# Mutating a nanobody against a bacterial amidohydrolase

The surface this nanobody covers is formed mostly by two helical stretches of its target, a putative bacterial N-formylglutamate amidohydrolase. Small and nonpolar side chains lie among arginines, with a strand and nearby loops at the rim. All structures and outcomes here are computational predictions, and none comes from an assay.

Target sequence: MSSENLLGPEDPAPVELVNPKGRAPLLLVCEHAGQAVPARLGRLGLTQADLDDHIGWDIGAAALARRLALALDAPAVLQRYSRLVIDCNRPPEAPDAMPEVSDARPVPGNHALSEAARRARIDEIFTPFQEAVARQLARSGLRATFSIHSYTPRMRDGQPRAWDAGFLFREDRATSERLARALQALSGDLTIGLNQPYDVDAASDWFVPRHAEPSGLPHSLVEIRNDHIREASGQALWTTRLAHIFRPFLMETSA

Starting nanobody: QVQLVESGGGLVQPGGSLRLSCAASGSDIEYSIMGWYRQAPGKQRELVAHILDELIINYADSVKGRFTISRDNAKNTVYLQMNSLKPEDTAVYYCNEIGDLDGPFDEDYREQFSSWGQGTQVTVSS

Predicted starting complex, target first:
Amino acid sequence: MSSENLLGPEDPAPVELVNPKGRAPLLLVCEHAGQAVPARLGRLGLTQADLDDHIGWDIGAAALARRLALALDAPAVLQRYSRLVIDCNRPPEAPDAMPEVSDARPVPGNHALSEAARRARIDEIFTPFQEAVARQLARSGLRATFSIHSYTPRMRDGQPRAWDAGFLFREDRATSERLARALQALSGDLTIGLNQPYDVDAASDWFVPRHAEPSGLPHSLVEIRNDHIREASGQALWTTRLAHIFRPFLMETSA
Amino acid sequence: QVQLVESGGGLVQPGGSLRLSCAASGSDIEYSIMGWYRQAPGKQRELVAHILDELIINYADSVKGRFTISRDNAKNTVYLQMNSLKPEDTAVYYCNEIGDLDGPFDEDYREQFSSWGQGTQVTVSS
């Protein structure tokens, strides 16, 4: 164990592979699944309550991704470290990849990071995750890939976000439109957005421009408002909803 | 804490049928992923089928078309209908419930965070 290694023997591996022998031709990804912080970084100068909040991870998204992986018999790749350590859905050079402030809360452990400290997070957490995703995407026979996210109903300084769910895309609008229409038909009472609550951009995003678009697969980044999936009942309901709308992509023939 | 009790196993001739039941108590399984696994002598435990609801069901290739998983939430019970049984279906069959997925979920942690029944023996012999 060198003094330059960020992750020690007590720290979990950065990649969680769920159902790695899954037979469905689908890859699920969850970049904001975990809350782990390397022991050497303490809590980044935050409270446990901050790390448990939406700034630390996508509340409910990991549970949803794990349920979907099992229900669909699909593999899923999940990041076990908090997005505050390094956000694996951002280019590492982006100012919010290792944010100094998140949702109006200072993140002291990210202030004045040295190049060596930044490199360690990239090499030990970011890169292994992206390599695991790339390895899964290289498998033959895949028909789709979806990233599973959640968002808070309201940021501290923001407006309430009325959408129950959103499907995010850049070039593959068609897949997101299909998913949104199918979800609306299944549940007429939902407010569903396209590129809501966020836009996707090559300079600020990773999964869509760096993994999904180069793969040529139908894809979407799925956002569920986190108040819907804090508890097992909501997680089960949304697993059922998402599995219904994903399954047709897996069974499609060129008809 | 959920408890799972399997029943319906036994000795059957090749080509025969059995219906396994898994009664759950101590927790409502409505929102859980329920499954049947089996373990033959000298082999690893393997998935047979799992169900989230009637529309989201997965089967192992070796049993597709022969086995049907179903659930009755009013009885808090999961079933496995096994038809056209073969000698290679001989195994102990376990019911499994996954209700809490908030923790890490690789294969090692899945066994720690799942509930398992005690198993029921199915023997297919001529």

Residues are numbered sequentially along each chain, not by an antibody scheme. Every mutation is in the nanobody, and each trial is compared with the current lead, the best design up to that point.

Trial 1. Asp102Arg, in CDR3, ranks lower than the starting design. The aspartate only grazes the target's Ala63, Arg66 and Gln235, and the arginine variant has no reliable pose. A long, positive side chain may be unwelcome so close to Arg66.

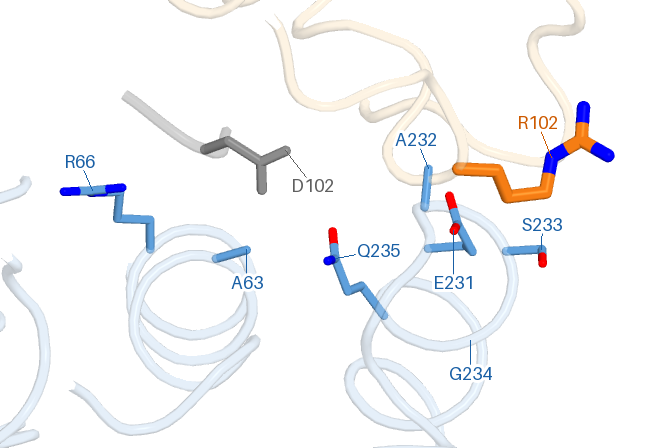
Asp102Arg overlaid on the earlier pose near target Ala63, Arg66 and Gln235, with the old side chain gray, the new one orange and target residues blue. These views use one predicted model apiece and draw its polar contacts as dashes; the text follows the consensus of the predictions, so the two can differ.

Trial 2. Asp53Tyr, in CDR2, is predicted to be deleterious. The aspartate rests against the target's Thr240 and hydrogen bonds to it, whereas the tyrosine variant cannot be placed with confidence. A bulky ring is probably a poor substitute for this short polar contact.

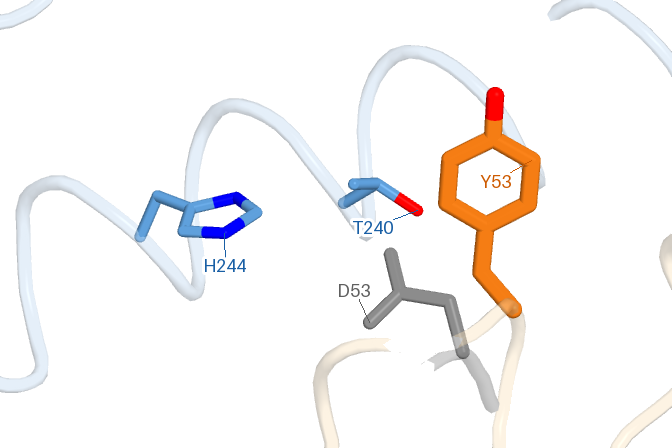
Asp53Tyr overlaid on the earlier pose, with target Thr240 and His244.

Trial 3. With Ile33Leu in CDR1, computed binding goes down. The isoleucine lies against the target's Arg67 and Leu70, and swapping it for its isomer leaves the pose uncertain. Since both are hydrophobic, the position of the branch may be what matters.

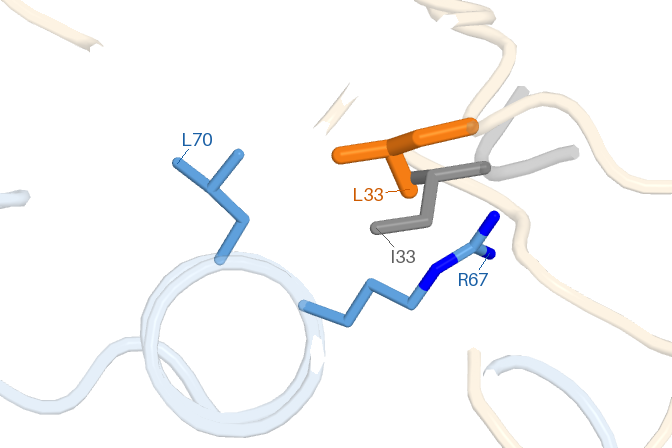
Ile33Leu with target Arg67 and Leu70.

Trial 4. Gly103Thr, in CDR3, is predicted to be neutral. Glycine's backbone hydrogen bond to the target's Arg66 gives way to a glancing contact, and the nanobody's Leu101 stops packing against the same arginine. Those losses seem to cost little, but the starting design remains the current lead.

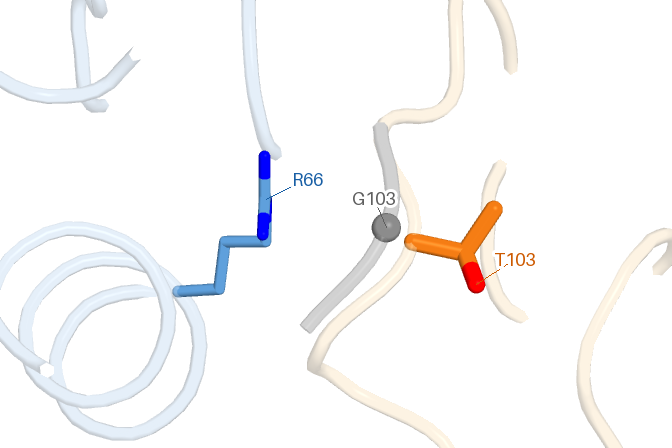
Gly103Thr with target Arg66.

Trial 5. Gln112Lys, in CDR3, makes the modelled interaction much stronger. Neither side chain has a lasting contact with the target, yet contacts change in CDR1. The nanobody's Tyr31 gives up Ser233 and a backbone hydrogen bond to Arg67, settling against Leu237 and Thr240, while its Ile33 trades Leu70 for Ala71. The lysine may act indirectly on how the nanobody sits, though the contacts do not show how. This variant becomes the current lead.

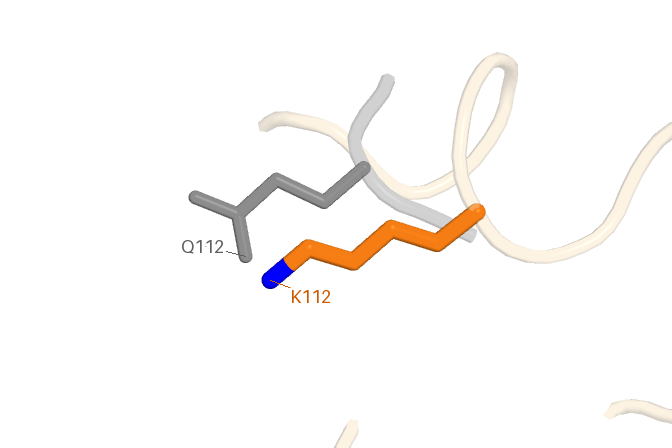
Gln112Lys, with no target residue close enough to draw.

Trial 6. Phe105Gln, in CDR3, ranks far lower. The phenylalanine packs against the target's Glu16, Val18 and Arg66. Glutamine still reaches Val18 and Arg66 and makes a backbone hydrogen bond to Glu16, but CDR2 loses packing against Leu72, His244 and Arg247. The broad ring may serve as an anchor that a flexible polar chain cannot replace.

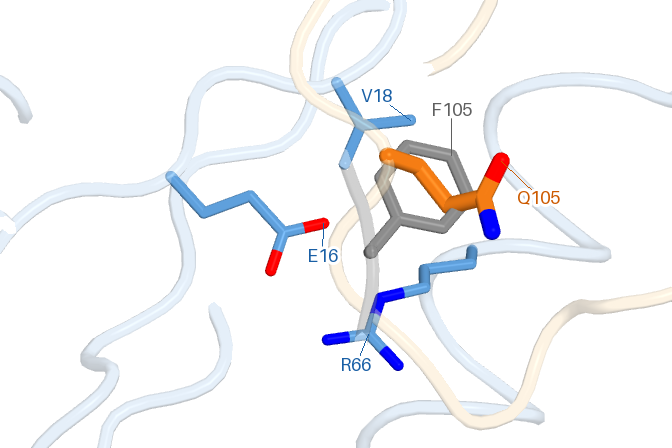
Phe105Gln with target Glu16, Val18 and Arg66.

Trial 7. Ile98Trp + Phe105Leu, both in CDR3, is computed to be strongly unfavorable. Tryptophan meets the target's Leu70 just as isoleucine does. Leucine makes the same contacts as the glutamine of trial 6, and the nanobody's Leu52 comes away from Thr240. The result fits a preference for an aromatic ring at 105, although the tryptophan could also be responsible.

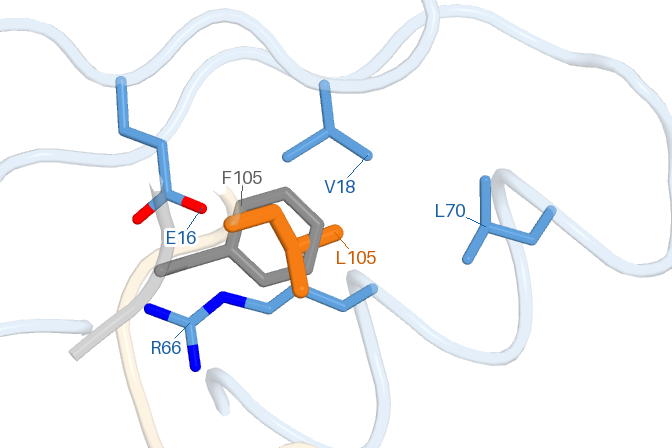
Phe105Leu, with target Glu16, Val18, Arg66 and Leu70.

Trial 8. Computed binding goes up with Arg110Leu. This CDR3 position has no persistent target contact before or after, but the nanobody's Leu101 gains packing against the target's Leu70. Removing a positive charge might help near an arginine-rich surface. However, adding one is favorable at 112, so a local effect on the loop seems more plausible than one of overall charge. The mutation joins Gln112Lys in the current lead.

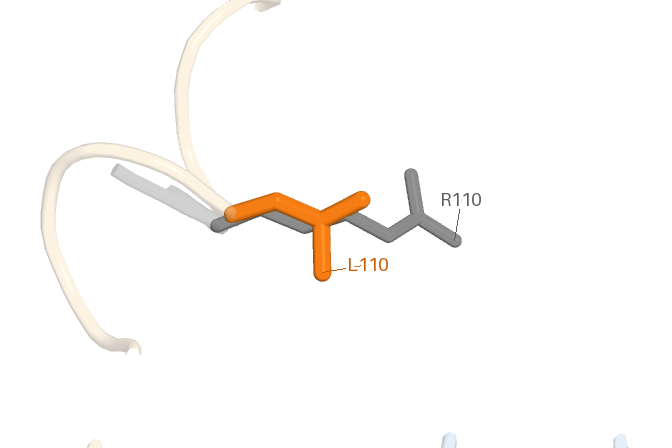
Arg110Leu, with no target residue within drawing range.

Trial 9. Leu55Arg, in CDR2, leaves the ranking about unchanged. The leucine packs against the target's Arg247 and makes a backbone hydrogen bond to it, while the arginine lies against His244 instead. The nanobody's Phe105 picks up Asn19, and both it and Leu101 leave Leu70. These exchanges appear to balance out, and the current lead stands.

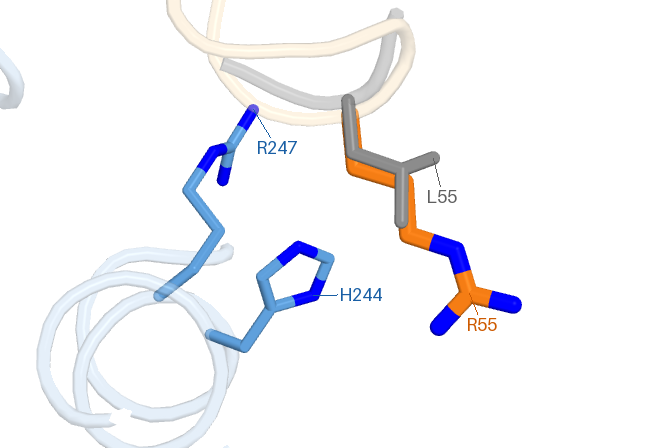
Leu55Arg with target His244 and Arg247.

Trial 10. The modelled interaction gets much weaker with Ile56Val, in CDR2. Isoleucine nestles among the target's Leu72, Ala243, His244 and Arg247. Valine keeps only Ala243 of these and meets Ala71 and Thr240 as the pose shifts. The nanobody's Tyr31 also returns to its starting contacts, undoing the rearrangement of trial 5. Valine is just one carbon smaller, which suggests that a close fit here helps hold the whole pose.

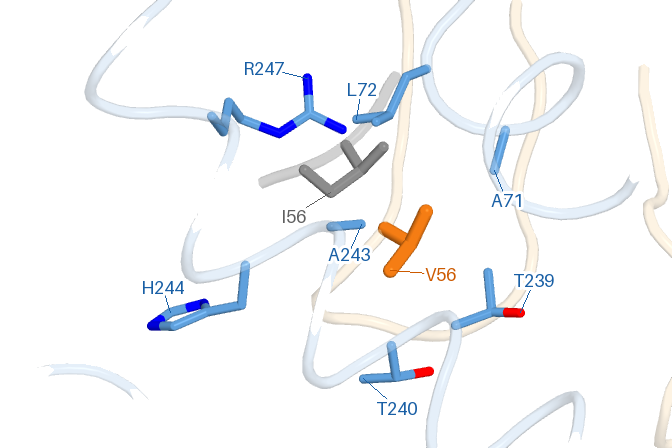
Ile56Val with target Ala71, Leu72, Thr240, Ala243, His244 and Arg247.

Trial 11. Ile56Leu + Asn58Tyr, both in CDR2, is predicted to be highly deleterious. Like valine, leucine loses the target's Leu72, His244 and Arg247, and lies against Ala71, Thr239, Thr240 and Ala243. At 58, asparagine's hydrogen bond to the Ala71 backbone is replaced by a tyrosine that bonds to Arg23 and touches Asp73. The nanobody's Tyr31 again leaves Leu237 and Thr240. The resemblance to trial 10 suggests that isoleucine's shape matters as well as its size, but the two mutations cannot be separated.

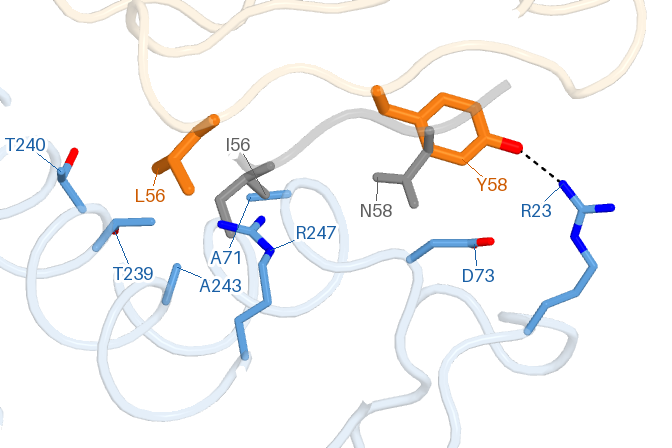
Ile56Leu + Asn58Tyr with target residues including Arg23, Ala71, Asp73, Thr240 and Ala243.

Trial 12. Asp102Asn + Phe113Tyr, both in CDR3, ranks higher. Where the aspartate only brushes the target's Arg66, the asparagine hydrogen bonds to Gln235. Position 113 makes no stable target contact with either ring. The nanobody loses Leu101's packing against Leu70 and Phe105's backbone bond to Glu16. A short, neutral amide plausibly suits position 102 better than the arginine of trial 1, but the gain belongs to the pair, and both mutations enter the current lead.

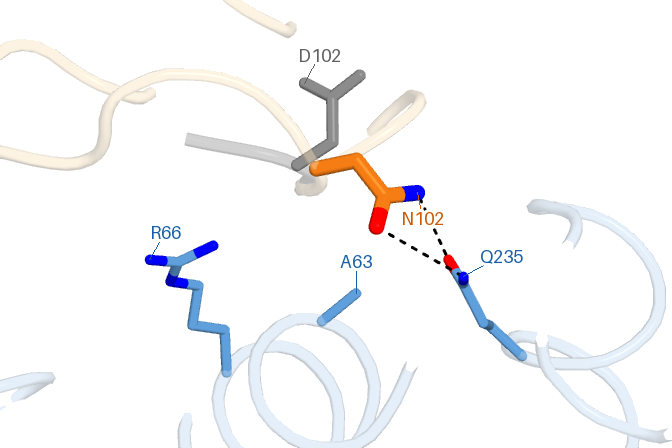
Asp102Asn with target Ala63, Arg66 and Gln235.

Trial 13. Leu52Asn + Ile98Leu, in CDR2 and CDR3 respectively, sends computed binding sharply down. In the current lead, Leu52 rests on the target's Ala71 and Ile98 just skims Arg67. The variant yields no dependable pose. Placing a polar amide against alanine's methyl group could be costly, though the change at 98 may contribute too.

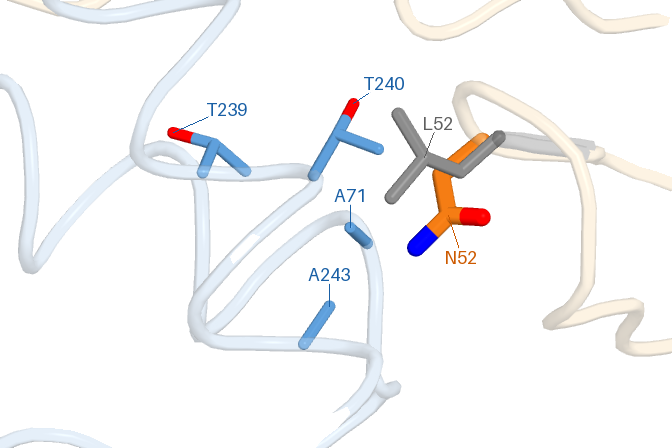
Leu52Asn overlaid on the earlier pose, with target Ala71, Thr239, Thr240 and Ala243.

Trial 14. Leu55Trp, in CDR2, is computed to be unfavorable. Tryptophan keeps the backbone hydrogen bond to the target's Arg247 but moves its packing from that residue to His244, and the nanobody's Asp100 loses Ala232. Arginine makes a similar move without penalty in trial 9, so the rigid bulk of the indole may be the problem. The mutation is not kept.

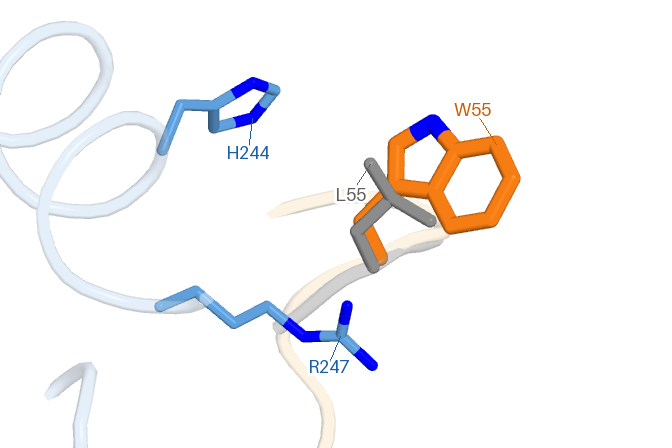
Leu55Trp with target His244 and Arg247.

The best design overall comes from trial 12 and carries Asp102Asn + Arg110Leu + Gln112Lys + Phe113Tyr. It ranks far higher than the starting design, and its interface is predicted with confidence.

Final nanobody: QVQLVESGGGLVQPGGSLRLSCAASGSDIEYSIMGWYRQAPGKQRELVAHILDELIINYADSVKGRFTISRDNAKNTVYLQMNSLKPEDTAVYYCNEIGDLNGPFDEDYLEKYSSWGQGTQVTVSS

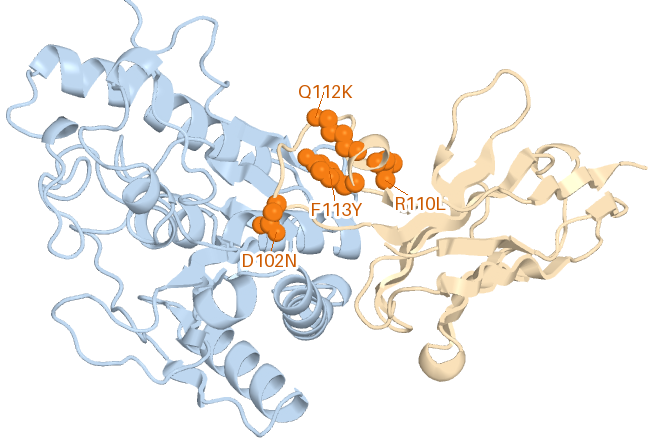
The final complex, with the target pale blue, the nanobody pale orange and the side chains that differ from the start as orange spheres.

For this target, the predictions favor closely fitting nonpolar side chains on the helices. The nanobody's Ile56 sits among Leu72, Ala243, His244 and Arg247, its Ile33 against Arg67 and Ala71, and its Leu52 on Ala71. Tyr31 covers Ala236, Leu237 and Thr240, while the ring of Phe105 spans Glu16, Val18 and Arg66.

Around these, the models favor short polar side chains on the nanobody: Asp53 bonding to His244, Asn58 to the Ala71 backbone and Asn102 to Gln235, with Asp61 forming a salt bridge to Arg23. The backbones of nanobody residues 99 and 101 hold the target's Arg67 and Arg66. Lys112 and Leu110 are predicted to help without steadily touching the target, and Tyr113 is supported only together with Asn102.

The predictions argue against large rings at nanobody positions 53 and 55, arginine at 102, loss of the ring at 105, and even conservative swaps of Ile33 or Ile56.